# Side-chain replacements in a nanobody against the RWD domain

The target is the RWD domain of rat RWD domain-containing protein 3.

Target sequence: QELSALAAIFCGPHEWEMLSCSETDGAVFRIHTTAEGLAGEDVPLELAFHLPAGYPSCLPGISVNSERLTRAQCVTVKEKLLGEARRLLSEPMVHELVLWTQQNLRHI

Starting nanobody, numbered sequentially along the chain: QLQLVESGGGLVQAGGSLRLSCTASGSARVMGWFRQGPGKEREFVAVIQTERGVTYYVDSVKGRFTISRDNAKNTLYLQMNSLKSEDTAVYYCAAKGPSDSRFSYWGKGTRVTVSS

Computed backbone of the complex, before any changes:
């Protein structure tokens, strides 16, 4: 249910990419998006998620990549996203994590 | 330039209902509602992919709020039932632009106050 909703909501060209899905290993996918930068500019981001079989009772795996961020900045964003994910445990959370990143990148 | 105008806010007692409307000047494939309570950050409430009718809600409103759209009228609705004081906020209609991956069009908001 969550995966099909995400694919429908992130419906622009190349926004959504399913990488793998199985009952035992869970789902791996990427969402290509933009976040608001410090000057109001669009900062391109790739957020990759691994939803293991126990998700959402356990944390997702998260990777952050961007041409506009340093490696250290990407690590910082990932760590803050994992913090948000802990607060959201027990419910599907990916859409909220993506929105959080879009709104809060300029503060990181 | 997509323009969004909210209406339907007001004062309501806890347990009551309100329906918010958002009239859009054109079509958008993804539209949603956000809200900002006193002293709080703006938070996601609900989203709809307008062509397929796929919806998604923040957990705190599931079962109480329903997002819907009248595509012929370019009007987005939020039916809010079983209102709680925690629902007090300015509610914003939002939409994604044709090539945007984030919500870039926002209304000015409509105020909802839930009294006990």
């Amino acid at each position: 249910q969550e995966l099909s909703a995400l694919a429908a909501i992130f419906c622009g060209p190349h926004e959504w990419e399913m990488l793998s899905c199985s009952e035992t290993d869970g789902a791996v996918f990427r969402i290509h998006t933009t976040a608001e930068g410090l000057a109001g500019e669009d900062v391109p981001l790739e957020l990759a998620f691994h939803l293991p079989a126990g998700y959402p009772s356990c944390l997702p795996g998260i990777s952050v990549n961007s041409e506009r961020l340093t490696r250290a900045q990407c690590v910082t964003v990932k760590e803050k996203l994992l913090g948000e994910a802990r607060r959201l445990l027990s419910e599907p959370m990916v859409h909220e994590l993506v929105l959080w990143t879009q709104q809060n990148l300029r503060h990181i | 330039q997509l323009q969004l105008v909210e209406s339907g806010g007001g004062l309501v007692q806890a347990g009551g209902s309100l329906r918010l409307s958002c009239t859009a000047s054109g079509s958008a494939r993804v539209m949603g509602w956000f809200r900002q309570g006193p002293g709080k950050e703006r938070e996601f409430v609900a989203v709809i992919q307008t062509e397929r009718g796929v919806t998604y809600y923040v957990d705190s409103v599931k079962g109480r709020f329903t997002i819907s759209r009248d595509n012929a009228k370019n009007t987005l609705y939020l039916q809010m039932n079983s209102l709680k004081s925690e629902d007090t906020a300015v509610y914003y209609c939002a939409a994604k632009g044709p090539s945007d991956s984030r919500f870039s069009y926002w209304g000015k908001g409509t105020r909802v106050t839930v009294s006990s």

Every structure and every effect on binding described here is predicted by computation rather than measured.

## 1. R52I/K96Y

The R52I/K96Y candidate ranks worse than the starting nanobody, which remains the parent sequence. Binder Lys96 hydrogen-bonds to the backbone of target Ile9, whereas tyrosine only grazes Ile9 and Phe10. Binder position 52 stays at the fringe, near target Ala8. The lost hydrogen bond is a plausible cost, although binder Arg102 also loses its packing against target Ala35 and Glu36.

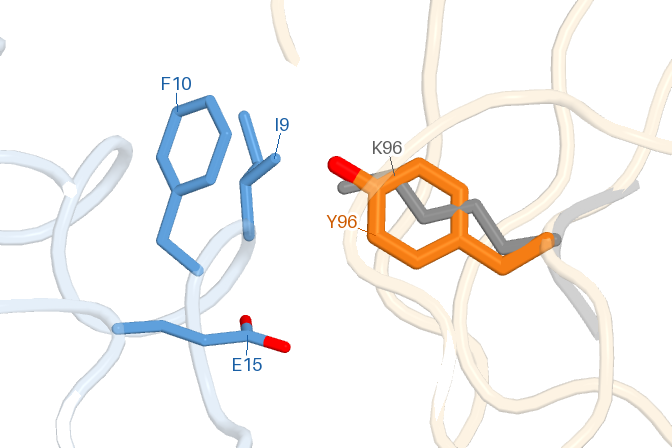
K96Y beside target Ile9, Phe10 and Glu15, with the old side chain gray, the new one orange and target residues blue. In every panel, a dashed line is a polar contact in that particular model; the text goes by what most predictions agree on, which may be fewer bonds.

## 2. Q49N/D100T/F103Y

Q49N/D100T/F103Y ranks far better and becomes the parent sequence. In the binder, Asn49 keeps the glutamine's contact with target Ala8 and adds a hydrogen bond to that helical residue's backbone. Binder Thr100 hydrogen-bonds to target Thr34, where aspartate had no steady partner, and binder Tyr103 rests on target Leu99 as phenylalanine did.

The new hydrogen bonds may help, as may removing a negative charge near an acidic surface, but this candidate cannot apportion the credit.

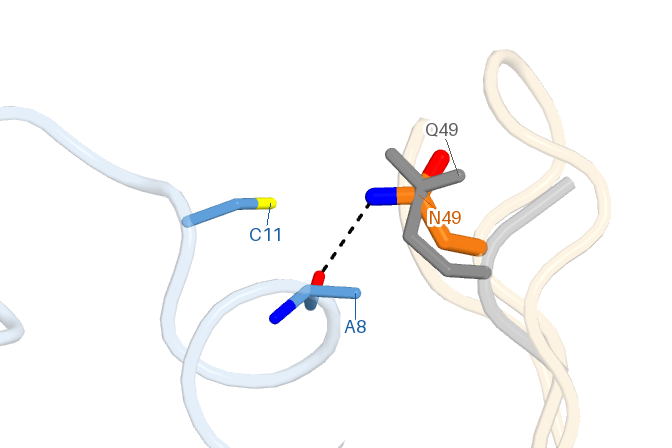
Q49N with target Ala8 and Cys11.

## 3. Y56H/R102Y

Y56H/R102Y is predicted to be deleterious and is dropped. Binder Arg102 lies along the target strand from Thr34 to Glu36, forming salt bridges with Glu36 and Asp42. Tyrosine manages a hydrogen bond to Asp42 but gives up both bridges and the packing on Ala35 and Glu36. At binder position 56, the smaller histidine keeps target Ile9 and His95 but loses Ala5. Either replacement could contribute.

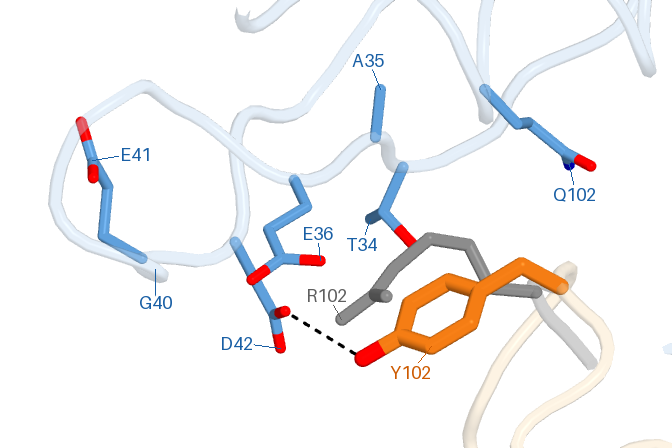
R102Y among target Thr34, Ala35, Glu36, Asp42 and Gln102.

## 4. R52N/R102Y

With R52N/R102Y the design ranks lower, so the parent sequence stands. Binder position 52 only brushes target Ala8 before and after, while binder Tyr102 again trades the salt bridges for a hydrogen bond to target Asp42. A new bridge from binder Lys62 to target Glu91 does not rescue the design. Two setbacks sharing R102Y suggest that the Glu36 and Asp42 patch prefers a positive partner.

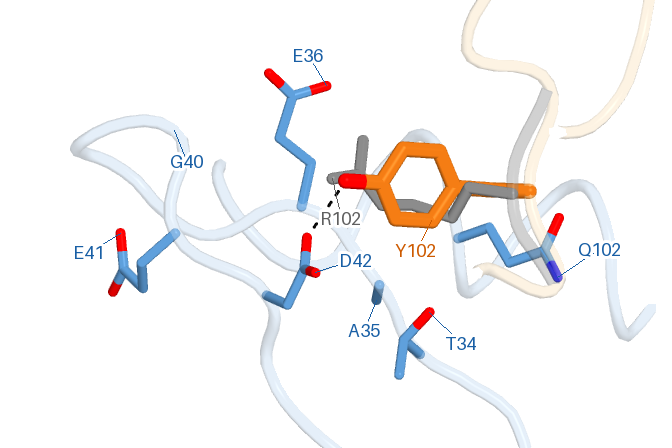
R102Y with target Glu36 and Asp42 and nearby Thr34 and Gln102.

## 5. R52N/S101Y

R52N/S101Y is superior by the score, and both replacements are carried forward. Binder Ser101 hydrogen-bonds to target Thr33 and the Thr34 backbone. Tyrosine gives up those bonds but reaches further, lying against target Gly12, Glu15 and Thr33 and hydrogen-bonding to the Pro13 backbone. Its main chain keeps the bond to target Gln102, and binder Lys96 gains a salt bridge with target Glu15.

Since binder Asn52 remains peripheral, the ring spanning target loop and strand is the likelier contributor, though it is not tested alone.

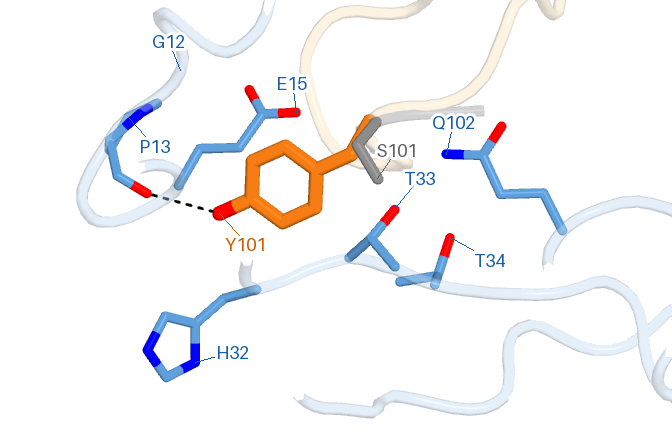
S101Y with target Gly12, Pro13, Glu15, Thr33, Thr34 and Gln102.

## 6. N49Q/Y101G

The N49Q/Y101G candidate ranks slightly worse and is set aside. Binder Gln49 touches target Cys11 in place of Ala8, losing the backbone hydrogen bond. Binder Gly101 retains only the main-chain bond to target Gln102, and the bridge from binder Lys96 to target Glu15 disappears. The penalty is small for so much lost contact, perhaps because glycine lets the loop adjust: binder Thr100 now pairs backbone to backbone with target Thr34.

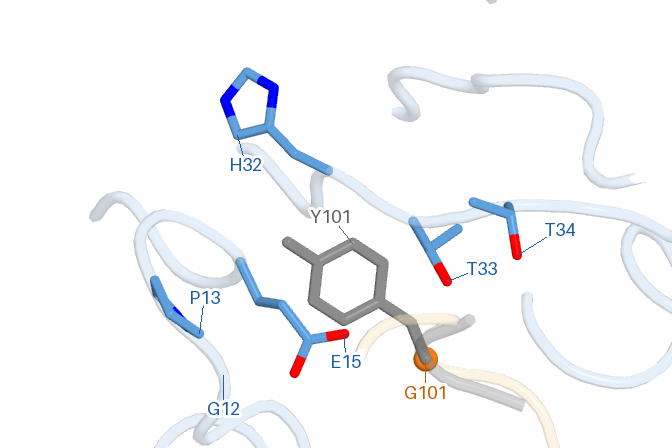
Y101G with target Gly12, Pro13, Glu15 and Thr33.

## 7. V30A/T100S/Y101T

V30A/T100S/Y101T ranks far lower and is discarded. In the parent sequence, Val30 contacts target Ile9, the Thr100 backbone bonds to target Thr34, and Tyr101 spans the target's loop and strand. All three side chains shrink, but the resulting complex cannot be modelled reliably, so there is no telling which contacts survive or which replacement matters most.

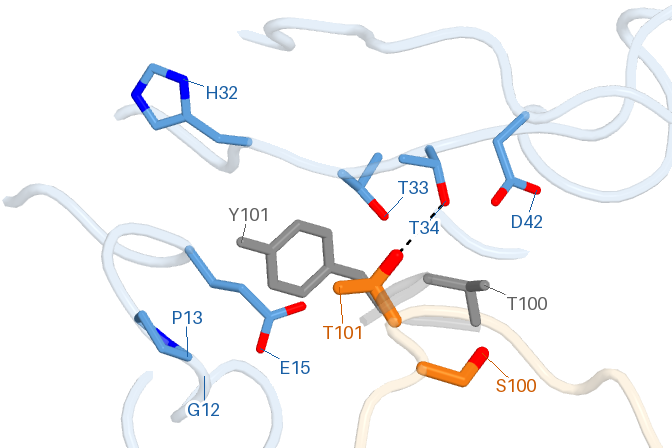
Y101T and T100S with target Gly12, Pro13, Glu15, Thr33 and Thr34.

## 8. T50I/P98Y

T50I/P98Y is predicted to be about neutral, leaving the parent sequence unchanged. Neither binder position makes a lasting target contact with either side chain. Nearby, binder Thr100 exchanges its bond to target Thr34 for bonds to Glu15 and the Gly12 backbone, while some packing on target Ala5 and Ala8 is lost. These indirect gains and losses may roughly cancel.

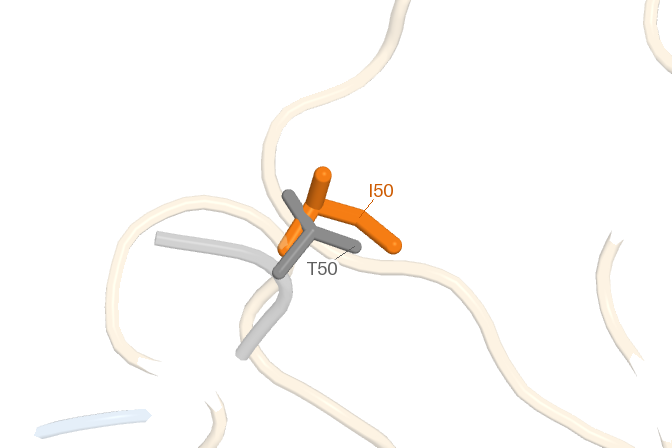
T50I, with no target residue close enough to be drawn.

## 9. T50I/T55P

T50I/T55P ranks slightly higher and becomes the parent sequence. Binder Ile50 still has no steady target contact, and Pro55 only skims target Ala5, as threonine did. Elsewhere, binder Val47 gains contact with target His95, and binder Arg29 settles against target Pro13 while losing a hydrogen bond to the Cys11 backbone. Proline might restrain the local backbone, but the contacts offer no clear explanation for the small gain.

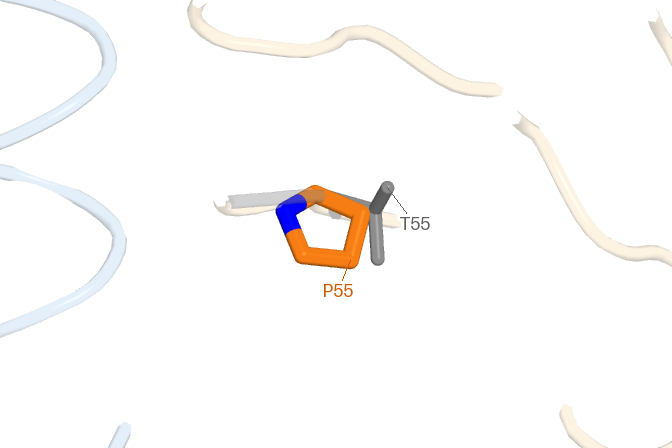
T55P, with no target residue near enough to appear.

## 10. N52F/Y101Q

By the score, N52F/Y101Q is far inferior, and it is not kept. Binder Gln101 still touches target Glu15 and Thr33 and adds a hydrogen bond to Thr34, but no longer engages Gly12 or Pro13. Binder Thr100 loses its backbone bond to target Thr34, and binder Phe52 lacks even the faint contact with target Ala8.

Losing the ring is probably not the whole explanation, since the Gly101 candidate suffers much less. A shifted binder loop or an exposed phenylalanine could add to the cost.

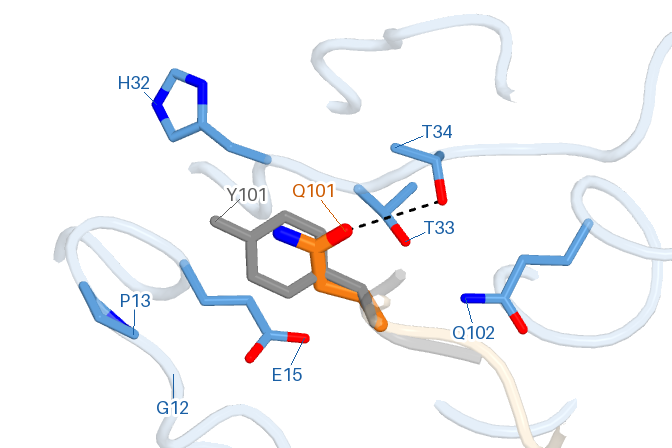
Y101Q with target Gly12, Pro13, Glu15, Thr33 and Thr34.

## 11. I48M/N49W

I48M/N49W is predicted to be strongly deleterious, and the parent sequence stays. Binder Ile48 has only marginal contact with target Ile9, while Asn49 sits against target Ala8 and bonds to its backbone. Tryptophan may be too bulky for that close polar contact, and methionine could disturb the nanobody's own packing. With no dependable model of this complex, both ideas remain conjecture.

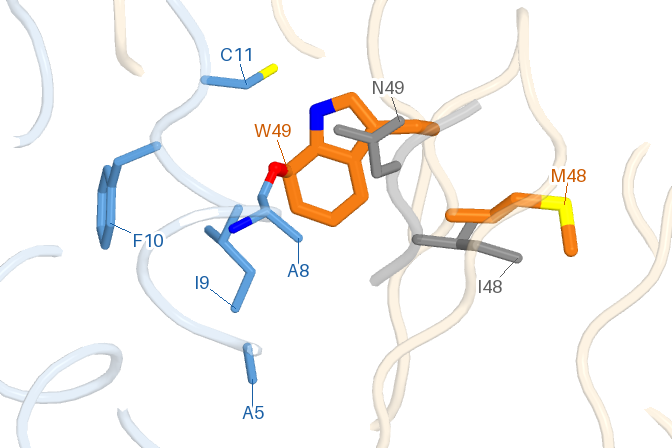
N49W and I48M with target Ala5, Ala8, Ile9, Phe10 and Cys11.

## 12. V47W/T100R

The V47W/T100R candidate ranks far worse and is dropped. Binder Val47 nestles against Ile9 and His95, from two target helices, while binder Thr100 meets target Thr34 through its backbone. Both replacements are much larger, so crowding is a reasonable guess. The nanobody's placement is too uncertain, however, to read any new contacts.

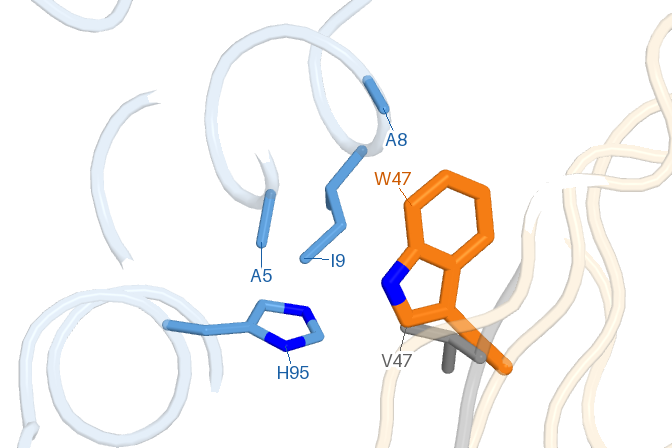
V47W with target Ala5, Ala8, Ile9 and His95.

## 13. Y101T/Y103F

Y101T/Y103F ranks far lower than the parent sequence, which is retained. Binder Thr101 makes hydrogen bonds to target Thr33 and Thr34 but leaves Gly12 and Pro13, and binder Thr100 and Arg102 both lose their bonds to Thr34. Binder Phe103 keeps the contact with target Leu99, although the missing hydroxyl could still matter.

As with glutamine, a polar residue at binder position 101 engages target Thr34, apparently at its neighbors' expense. Extra hydrogen bonds at one position need not benefit the whole loop.

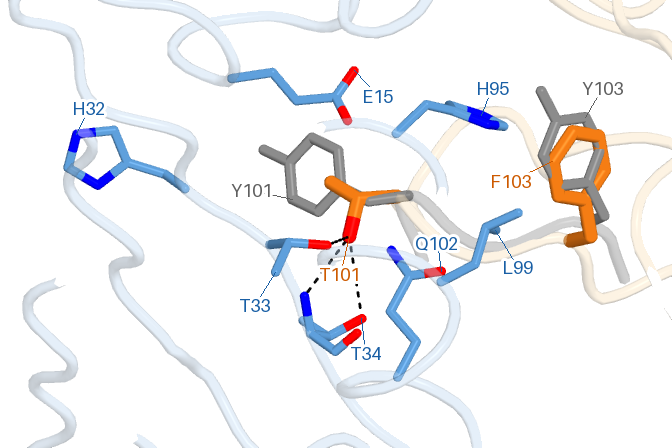
Y101T and Y103F with target Glu15, Thr33, Thr34, Leu99 and Gln102.

## 14. N52V/T100K

N52V/T100K is inferior by the score and is not adopted. Binder Val52 remains marginal at target Ala8. Binder Lys100 loses the backbone bond to target Thr34 and only grazes Gly12, Pro13 and Glu15, forming no salt bridge, while binder Tyr101 slips off target Gly12. Added positive charge seems to offer little here without a well-placed partner.

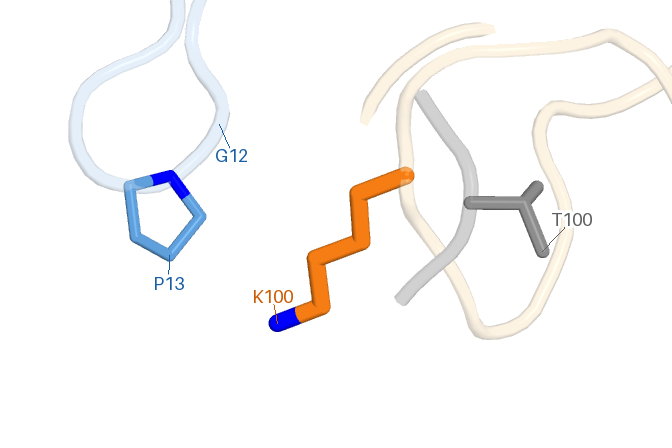
T100K near target Gly12 and Pro13, with the old binder laid onto the new pose.

## What the predictions favor

The best design is candidate 9, which carries Q49N/T50I/R52N/T55P/D100T/S101Y/F103Y. It ranks far better than the start, and its interface is predicted with confidence.

Final nanobody: QLQLVESGGGLVQAGGSLRLSCTASGSARVMGWFRQGPGKEREFVAVINIENGVPYYVDSVKGRFTISRDNAKNTLYLQMNSLKSEDTAVYYCAAKGPSTYRYSYWGKGTRVTVSS

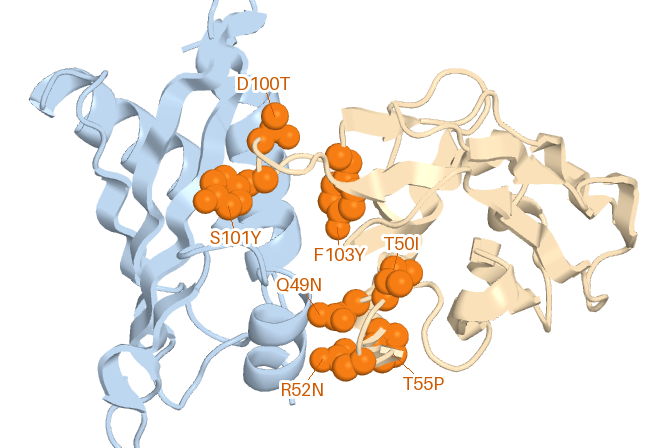
The whole final complex, with the target pale blue, the binder pale orange and side chains that differ from the start as orange spheres.

Against the target helices, the predictions favor a hydrophobic and aromatic surface. Binder Val30, Val47 and Val54 together cover target Ala5, Ala8 and Ile9, while binder Phe34, Phe44, Tyr56 and Tyr103 cover His95 and Leu99. Beside this patch, a compact Asn49 and a long Lys96 in the binder hydrogen-bond to the target backbone, and the lysine also pairs with target Glu15.

Along the target strand and neighboring loop, they favor three consecutive binder residues: a small, uncharged Thr100 with its backbone on Thr34, an aromatic Tyr101 reaching Gly12 and Pro13, and a positive Arg102 facing Glu36 and Asp42. Binder positions 50, 52, 55 and 98 make little direct contact.

The predictions disfavor tryptophan at binder position 47 or 49, tyrosine in place of Lys96 or Arg102, long basic residues at 100, and threonine or glutamine at 101. Because every candidate combines replacements, each of these preferences is an inference from the pattern of results.